Tuning a helical minibinder against a response regulator

The target is a response regulator transcription factor from Chloroflexota, possibly a single domain of it: MAKILIVDDDVHVTTLLKRFLSSEGYEVTAINQSSKAIQTANSIQPDLIILDLMMPQPDGFKVCRMLREDPNYTKTPILIITALDDSNSRANVFGANDYLTKPFNLDELVARISALLDA

The starting binder is a 68-residue minibinder: MSEEEKKEIKELIKFLEQVIQWQKDALKRYKKLYDKGKLDKEALERSAKYFKILLEMYNEYMKELKAQ

Backbone model:
């Protein structure tokens, strides 16, 4: 059973995604405080991390960089989910594996997660 | 429940209404593709399952709001 960590300060997004991805058979941990991202990842050892960019500090760009500088998470898939819908923002996400723009449908989300976990 | 908790549930319901509409539109597109033979049955059934999960979530929170 794959373990997914969700980091997004929007409680509505984390509530939806936790319920939905749990129903798909994933073991889901969701946090709303980006400052807890690394310690939570260390605790649960996720197979995939879903990360929002626009959060109070540390923002998602910084969290993604911190994960990739940590030797434990150099290869862990990171899926960015963000309201930012321009190529410059996506190009600036160092080390992320894929992105999904809000709003998204659940079929698209599952397809991206499945592809990343299979890689 | 507190007034703050009621407000949060109302905001979640509004969010869910938006997501439900997005998934409804996706399901309609998938149904058309299935009818044209361009989508397998399992993909259509998965999309319908996702829509049902959203409706269940919505109804659960509506019950919580009305029970107060």
């Amino acid at each position: 059973m794959a373990k997914i960590l969700i980091v997004d300060d929007d409680v509505h997004v984390t509530t939806l995604l936790k319920r939905f991805l749990s129903s798909e058979g994933y073991e889901v941990t969701a946090i709303n405080q980006s400052s807890k991202a690394i310690q939570t990842a260390n605790s649960i050892q996720p197979d995939l991390i879903i990360l929002d960019l626009m959060m109070p500090q540390p923002d998602g760009f910084k969290v993604c960089r911190m994960l990739r500088e940590d030797p434990n998470y150099t290869k862990t898939p990171i899926l960015i989910i963000t309201a930012l819908d321009d190529s410059n923002s996506r190009a600036n996400v160092f080390g992320a594996n894929d992105y999904l723009t809000k709003p998204f449908n659940l079929d698209e989300l599952v397809a991206r997660i499945s592809a990343l976990l299979d890689a | 429940m507190s007034e703050e908790e009621k407000k949060e549930i109302k905001e979640l319901i509004k969010f869910l209404e938006q997501v439900i509409q997005w998934q409804k539109d996706a399901l309609k597109r998938y149904k058309k593709l299935y009818d044209k033979g361009k989508l397998d049955k399992e993909a259509l059934e998965r999309s319908a399952k996702y829509f049902k999960i959203l409706l269940e979530m919505y109804n659960e929170y509506m019950k919580e709001l009305k029970a107060q």

The site combines a hydrophobic patch, including target L16, F20, P103 and L106, with charged residues such as R19, E24 and D107. The binder covers it with two helices. The first presents L12, F15, V19, W22 and Q23, and the second presents K49, Y50, L54, M57 and E60. All structures and binding changes here are computed, and none has been checked by experiment. Each design is built on the best so far, called the baseline, and compared with it.

The first design is Q23->N + I53->L. Binder Q23 hydrogen-bonds to target D107 and the backbone of L106, while I53 only grazes target F20 and S23. With these mutations, the predicted hold on the target loosens, and no reliable pose emerges. Asparagine is one carbon shorter than glutamine and may not reach the same partners, though the leucine could also contribute.

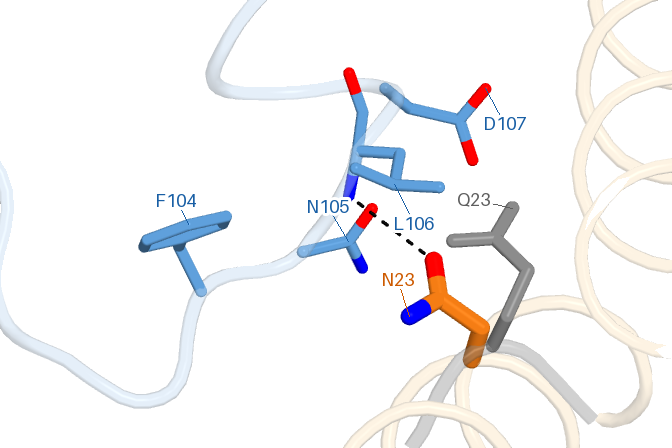
Q23->N beside target F104, N105, L106 and D107, with the old side chain gray, the new one orange and target residues blue. Each close-up shows one of several predicted models, with close polar atoms joined by dashes; a bond that most other predictions lack is treated as absent in the text.

K49->R + E60->N alters the salt bridges from binder K49 to target E24 and from binder E60 to target R19. The model reports impaired binding and cannot place the binder with confidence. Arginine keeps its predecessor's charge whereas asparagine does not, so losing the acid is the more obvious suspect.

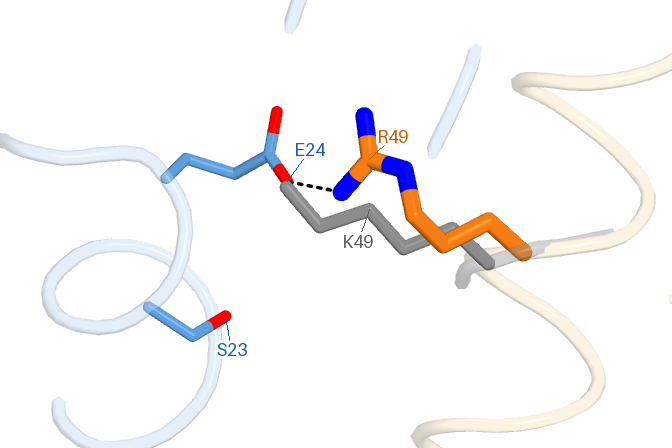
K49->R beside target S23 and E24.

In L12->I + E60->I, the old leucine rests on target H12 and the glutamate pairs with target R19. When you put these into the binder, predicted affinity falls sharply, leaving no dependable structure. Isoleucine cannot form a salt bridge, and its branch next to the backbone may fit poorly at either helical position.

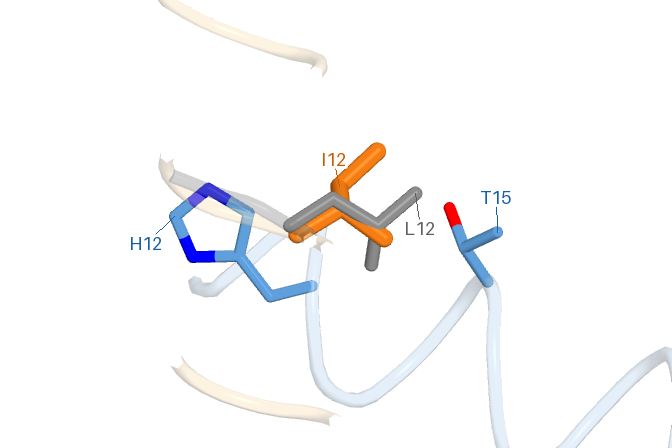
L12->I beside target H12 and T15.

M57->F replaces a methionine lying against target T15, L16 and R19. With this mutation, the predicted hold tightens greatly, and the design becomes the baseline. F57 touches target L16, R19 and F20. Elsewhere, binder L12 gains target T15, binder L16 meets target L16, and binder Q23 settles against target L106. A broad, rigid ring probably fills the hydrophobic patch better than flexible methionine, and with nothing else changed it can take the credit.

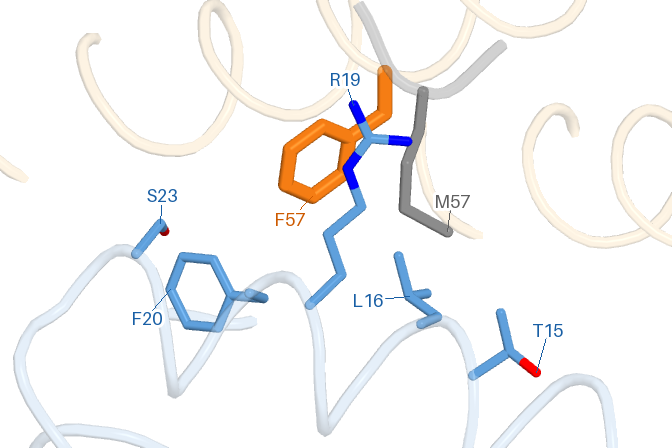
M57->F among target T15, L16, R19, F20 and S23.

W22->F + S47->D changes a tryptophan that covers target P103 and a serine that hydrogen-bonds to target D107. The computed result is severely impaired binding, with an uncertain pose. The smaller ring may bury less surface, and the aspartate would put a negative charge beside an acidic target residue.

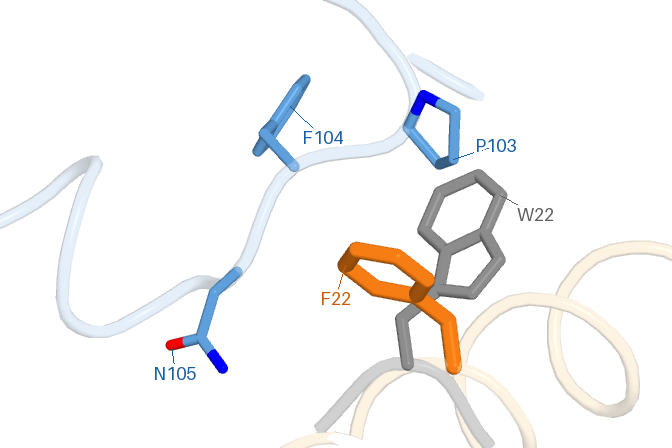
W22->F beside target P103, F104 and N105.

I53->P + F57->I acts on the second helix, where I53 now leans on target F20 and F57 covers target L16, R19 and F20. With this pair in the binder, expected affinity drops steeply, and there is no trustworthy pose to inspect. Proline lacks the backbone hydrogen that a helix uses for bonding and may distort this stretch, while isoleucine gives up the useful ring.

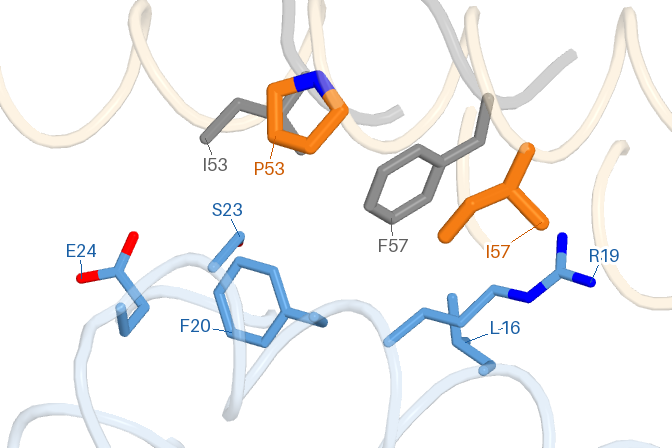
F57->I and I53->P near target L16, R19, F20, S23 and E24.

V19->D + K49->I replaces a valine touching target L16 and the lysine paired with target E24. The modelled hold loosens greatly, and the binder finds no clear position. Burying aspartate against a hydrophobic surface is probably costly, and isoleucine cannot keep the salt bridge.

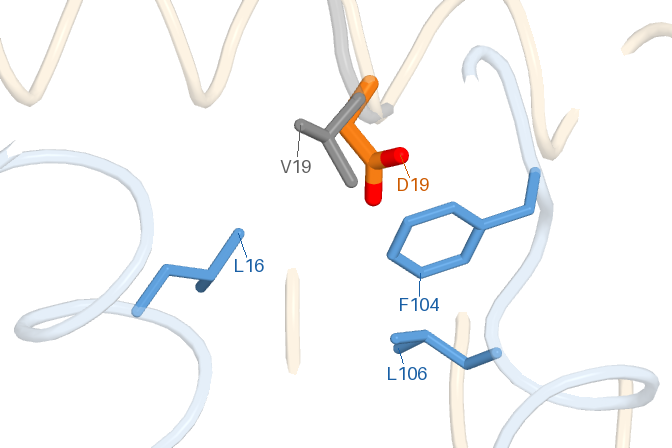
V19->D laid onto the baseline pose, with target L16, F104 and L106.

L12->M + V19->P changes the leucine against target H12 and T15 and that same valine against target L16. The model reports improved binding, so both mutations enter the baseline. M12 keeps the leucine's partners and adds target L16, which P19 also touches. Methionine's longer, unbranched chain may supply useful reach. Proline is usually risky in a helix, but it is small and nonpolar like valine, which may be why it is accepted here. Their separate contributions are unknown.

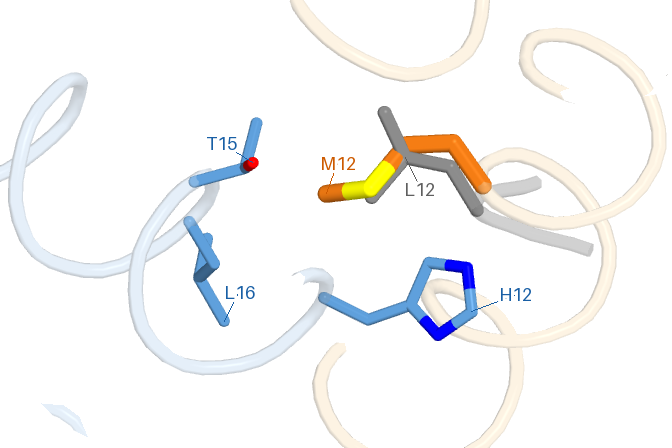
L12->M beside target H12, T15 and L16.

In E11->R + Y50->R, the old glutamate lies against target H12. The tyrosine spreads over target F20, E24, L106, D107 and V110, hydrogen-bonding to E24. When you put both arginines in, predicted affinity rises, and this becomes the baseline. R11 forms a salt bridge with target D10, while R50 bridges target E24 and D107 and still touches F20 and V110.

The binder also shifts. Its F15 leaves target H12 and gains K102 and P103, its M12 loses target T15 and L16, and its E8 approaches the like-charged target D10. Matching the target's acids with positive charges plausibly outweighs any costs, although neither arginine is tested alone.

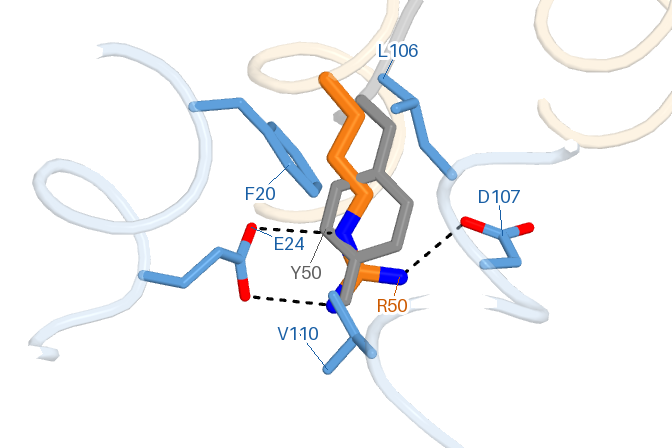
Y50->R among target F20, E24, L106, D107 and V110.

F15->D + E60->K changes a ring that now sits on the target loop of K102, P103 and F104, along with a glutamate that no longer has a steady partner. The prediction is a much looser hold, without a credible pose. Trading a large hydrophobic contact for a small charged group is the likelier cause.

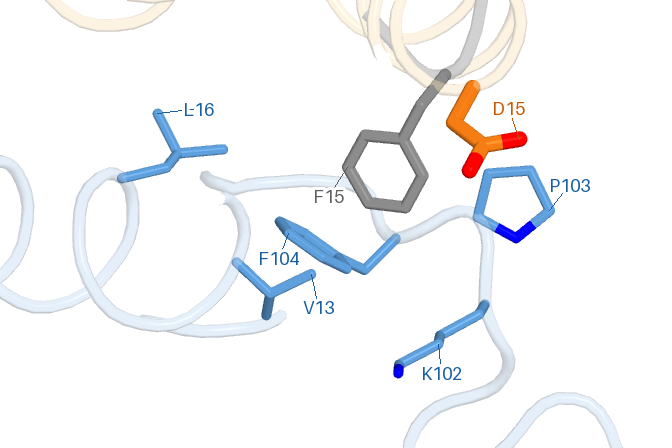
F15->D near target V13, L16, K102, P103 and F104.

R50->H + Y61->F replaces the arginine bridging target E24 and D107, and a tyrosine that both touches and hydrogen-bonds to target H12. Modelled binding is strongly impaired. H50 contacts target F20, D107 and V110, with a hydrogen bond to D107, but the salt bridges are gone, and F61 has no stable contact. Binder R11 also loses target D10, while binder F15 leaves target K102 and returns to H12. Histidine probably lacks the necessary reach and charge, and phenylalanine has no hydroxyl to offer.

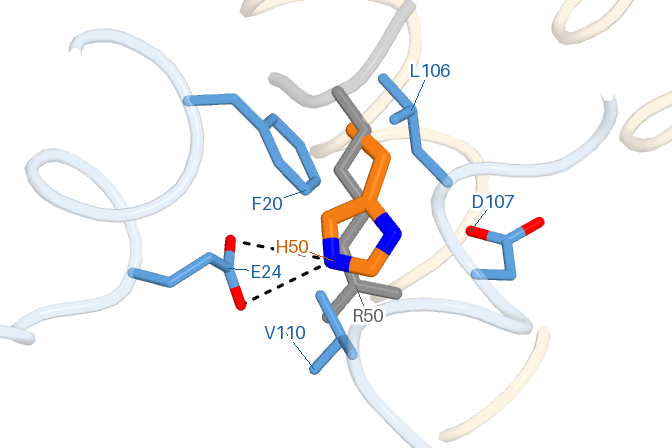
R50->H among target F20, E24, L106, D107 and V110.

In Q23->N + K49->W, the glutamine hydrogen-bonds to target D107, and the lysine now rests on target S23 and bonds to its backbone. With these in the binder, predicted affinity falls a long way, and the pose is unresolved. The shorter amide may again fall short, and bulky tryptophan may be unable to imitate the lysine.

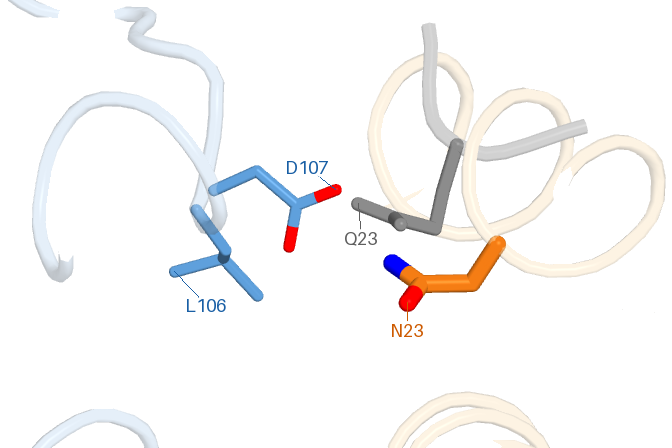
Q23->N beside target L106 and D107.

Y61->N changes only the tyrosine that engages target H12. With this mutation, the predicted hold loosens greatly. N61 makes no lasting contact, and H12 instead meets binder E8 and F15. Binder R11 loses target D10, and binder F15 gives up target K102 while gaining L16. This isolates position 61 as important, and suggests that tyrosine's length and hydroxyl help to set the whole pose.

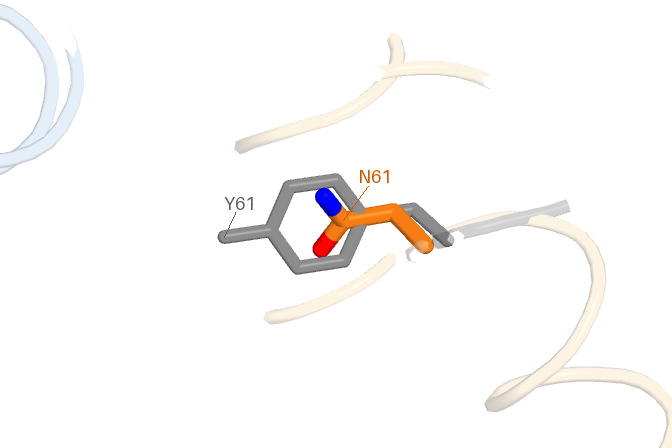
Y61->N with the old binder laid onto the new pose, and no target residue near enough to draw.

F15->L + L54->D alters the ring on the target's K102 to F104 loop and the leucine against target L106. The model returns badly impaired binding and no convincing arrangement. Aspartate is probably a poor neighbor for a hydrophobic side chain, and leucine may cover the loop less fully than phenylalanine.

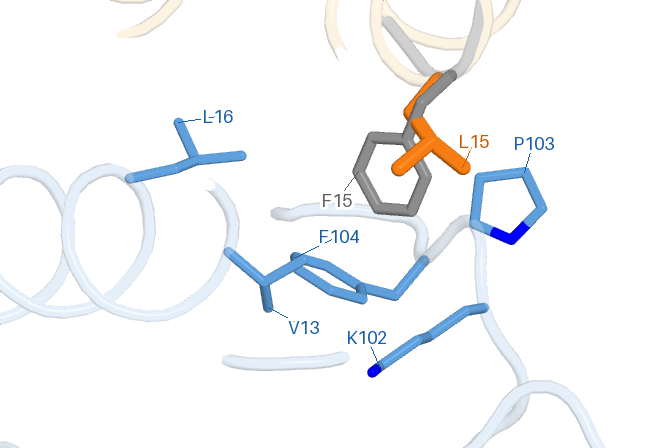
F15->L laid onto the baseline pose, with target V13, L16, K102, P103 and F104.

L54->M + F57->L changes that same leucine and the ring now lying on target T15, L16 and R19. When you make these swaps, expected affinity falls sharply. M54 touches target L16 and L106, while L57 keeps target L16 and R19 but loses T15. Farther away, binder R11 and F15 lose target D10 and K102, respectively. The local contacts hardly explain so large a drop, but it suggests that shape matters here as well as hydrophobicity.

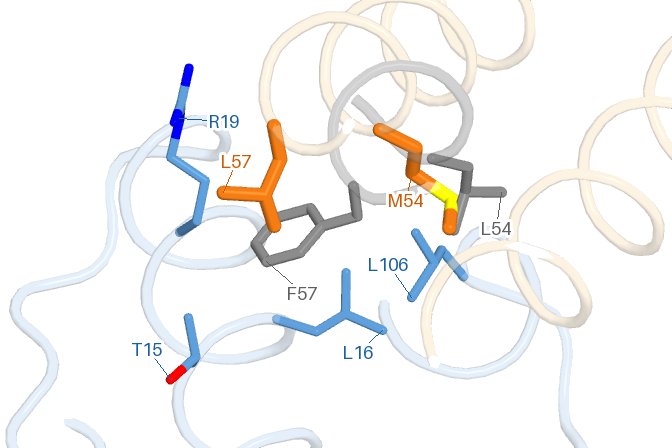
F57->L and L54->M near target T15, L16, R19 and L106.

F15->H + E56->Y replaces the phenylalanine on the target loop and a glutamate that forms a salt bridge with target R19. The computed hold becomes far weaker, and no pose can be trusted. Histidine's more polar ring may suit the loop poorly, and tyrosine removes the charge that complemented the arginine.

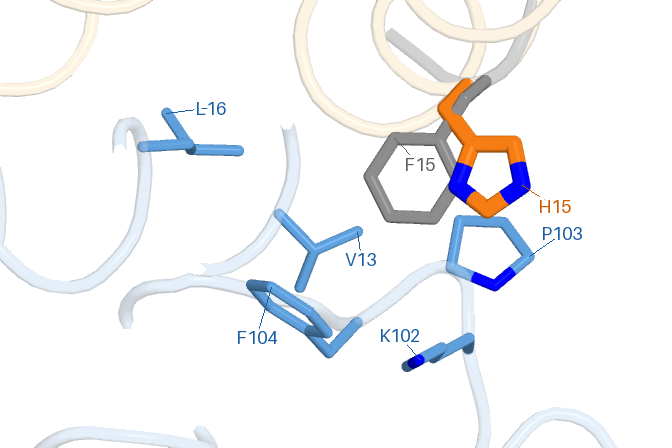
F15->H laid onto the baseline pose, with target V13, L16, K102, P103 and F104.

R11->E + D40->T changes the arginine paired with target D10 and a binder loop residue with no regular target contact. The model reports greatly impaired binding. E11 only brushes target H12, and T40 still has no steady partner. Binder F15 leaves target K102 and P103 for H12, and binder M12 regains target T15 and L16, much as before the shift. Charge reversal is the likely cause, though an effect of T40 cannot be excluded.

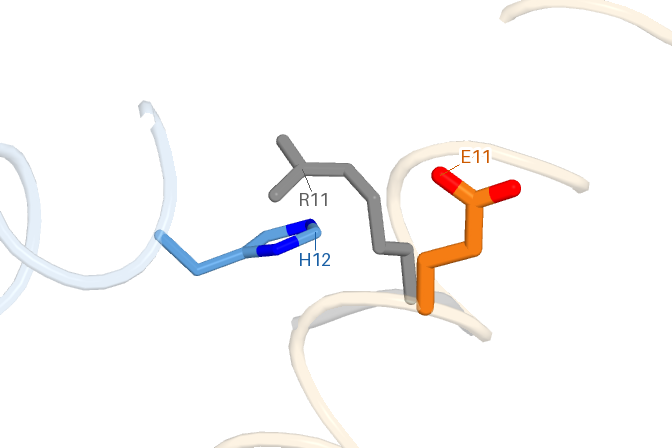
R11->E near target H12, with the old binder laid onto the new pose.

The best design overall carries E11->R + L12->M + V19->P + Y50->R + M57->F. It has a confidently modelled interface and is predicted to bind far better than the start.

Its sequence is: MSEEEKKEIKRMIKFLEQPIQWQKDALKRYKKLYDKGKLDKEALERSAKRFKILLEFYNEYMKELKAQ

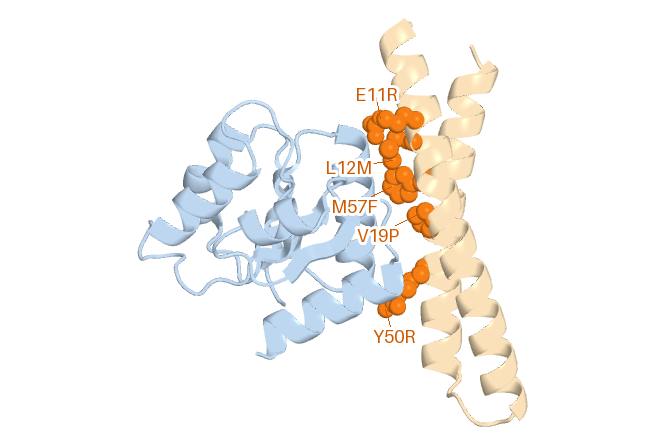
The final complex, with the target pale blue, the binder pale orange and side chains that differ from the start as orange spheres.

Against this target, the predictions favor a well-fitted hydrophobic center. The clearest evidence is for phenylalanine at binder position 57, over target T15, L16 and R19. Binder F15 and W22 supply aromatic cover for the loop around target P103, with the small, nonpolar P19 alongside, while binder L54 meets target L106 and binder M12 rests on target H12. Support for those positions comes only from paired mutations.

Around that center, the predictions favor long polar side chains matched to their partners: arginine at binder position 11 for target D10, arginine at 50 for target E24 and D107, and tyrosine at 61 for target H12. The best design also keeps Q23, K49 and E56, facing target D107, S23 and R19, respectively. The models argue against acids on the hydrophobic patch or facing the target's own acids, against shrinking the aromatic residues, and against shortening hydrogen-bonding side chains. Proline needs judging by position, since it appears in a favored design at 19 and a strongly disfavored one at 53.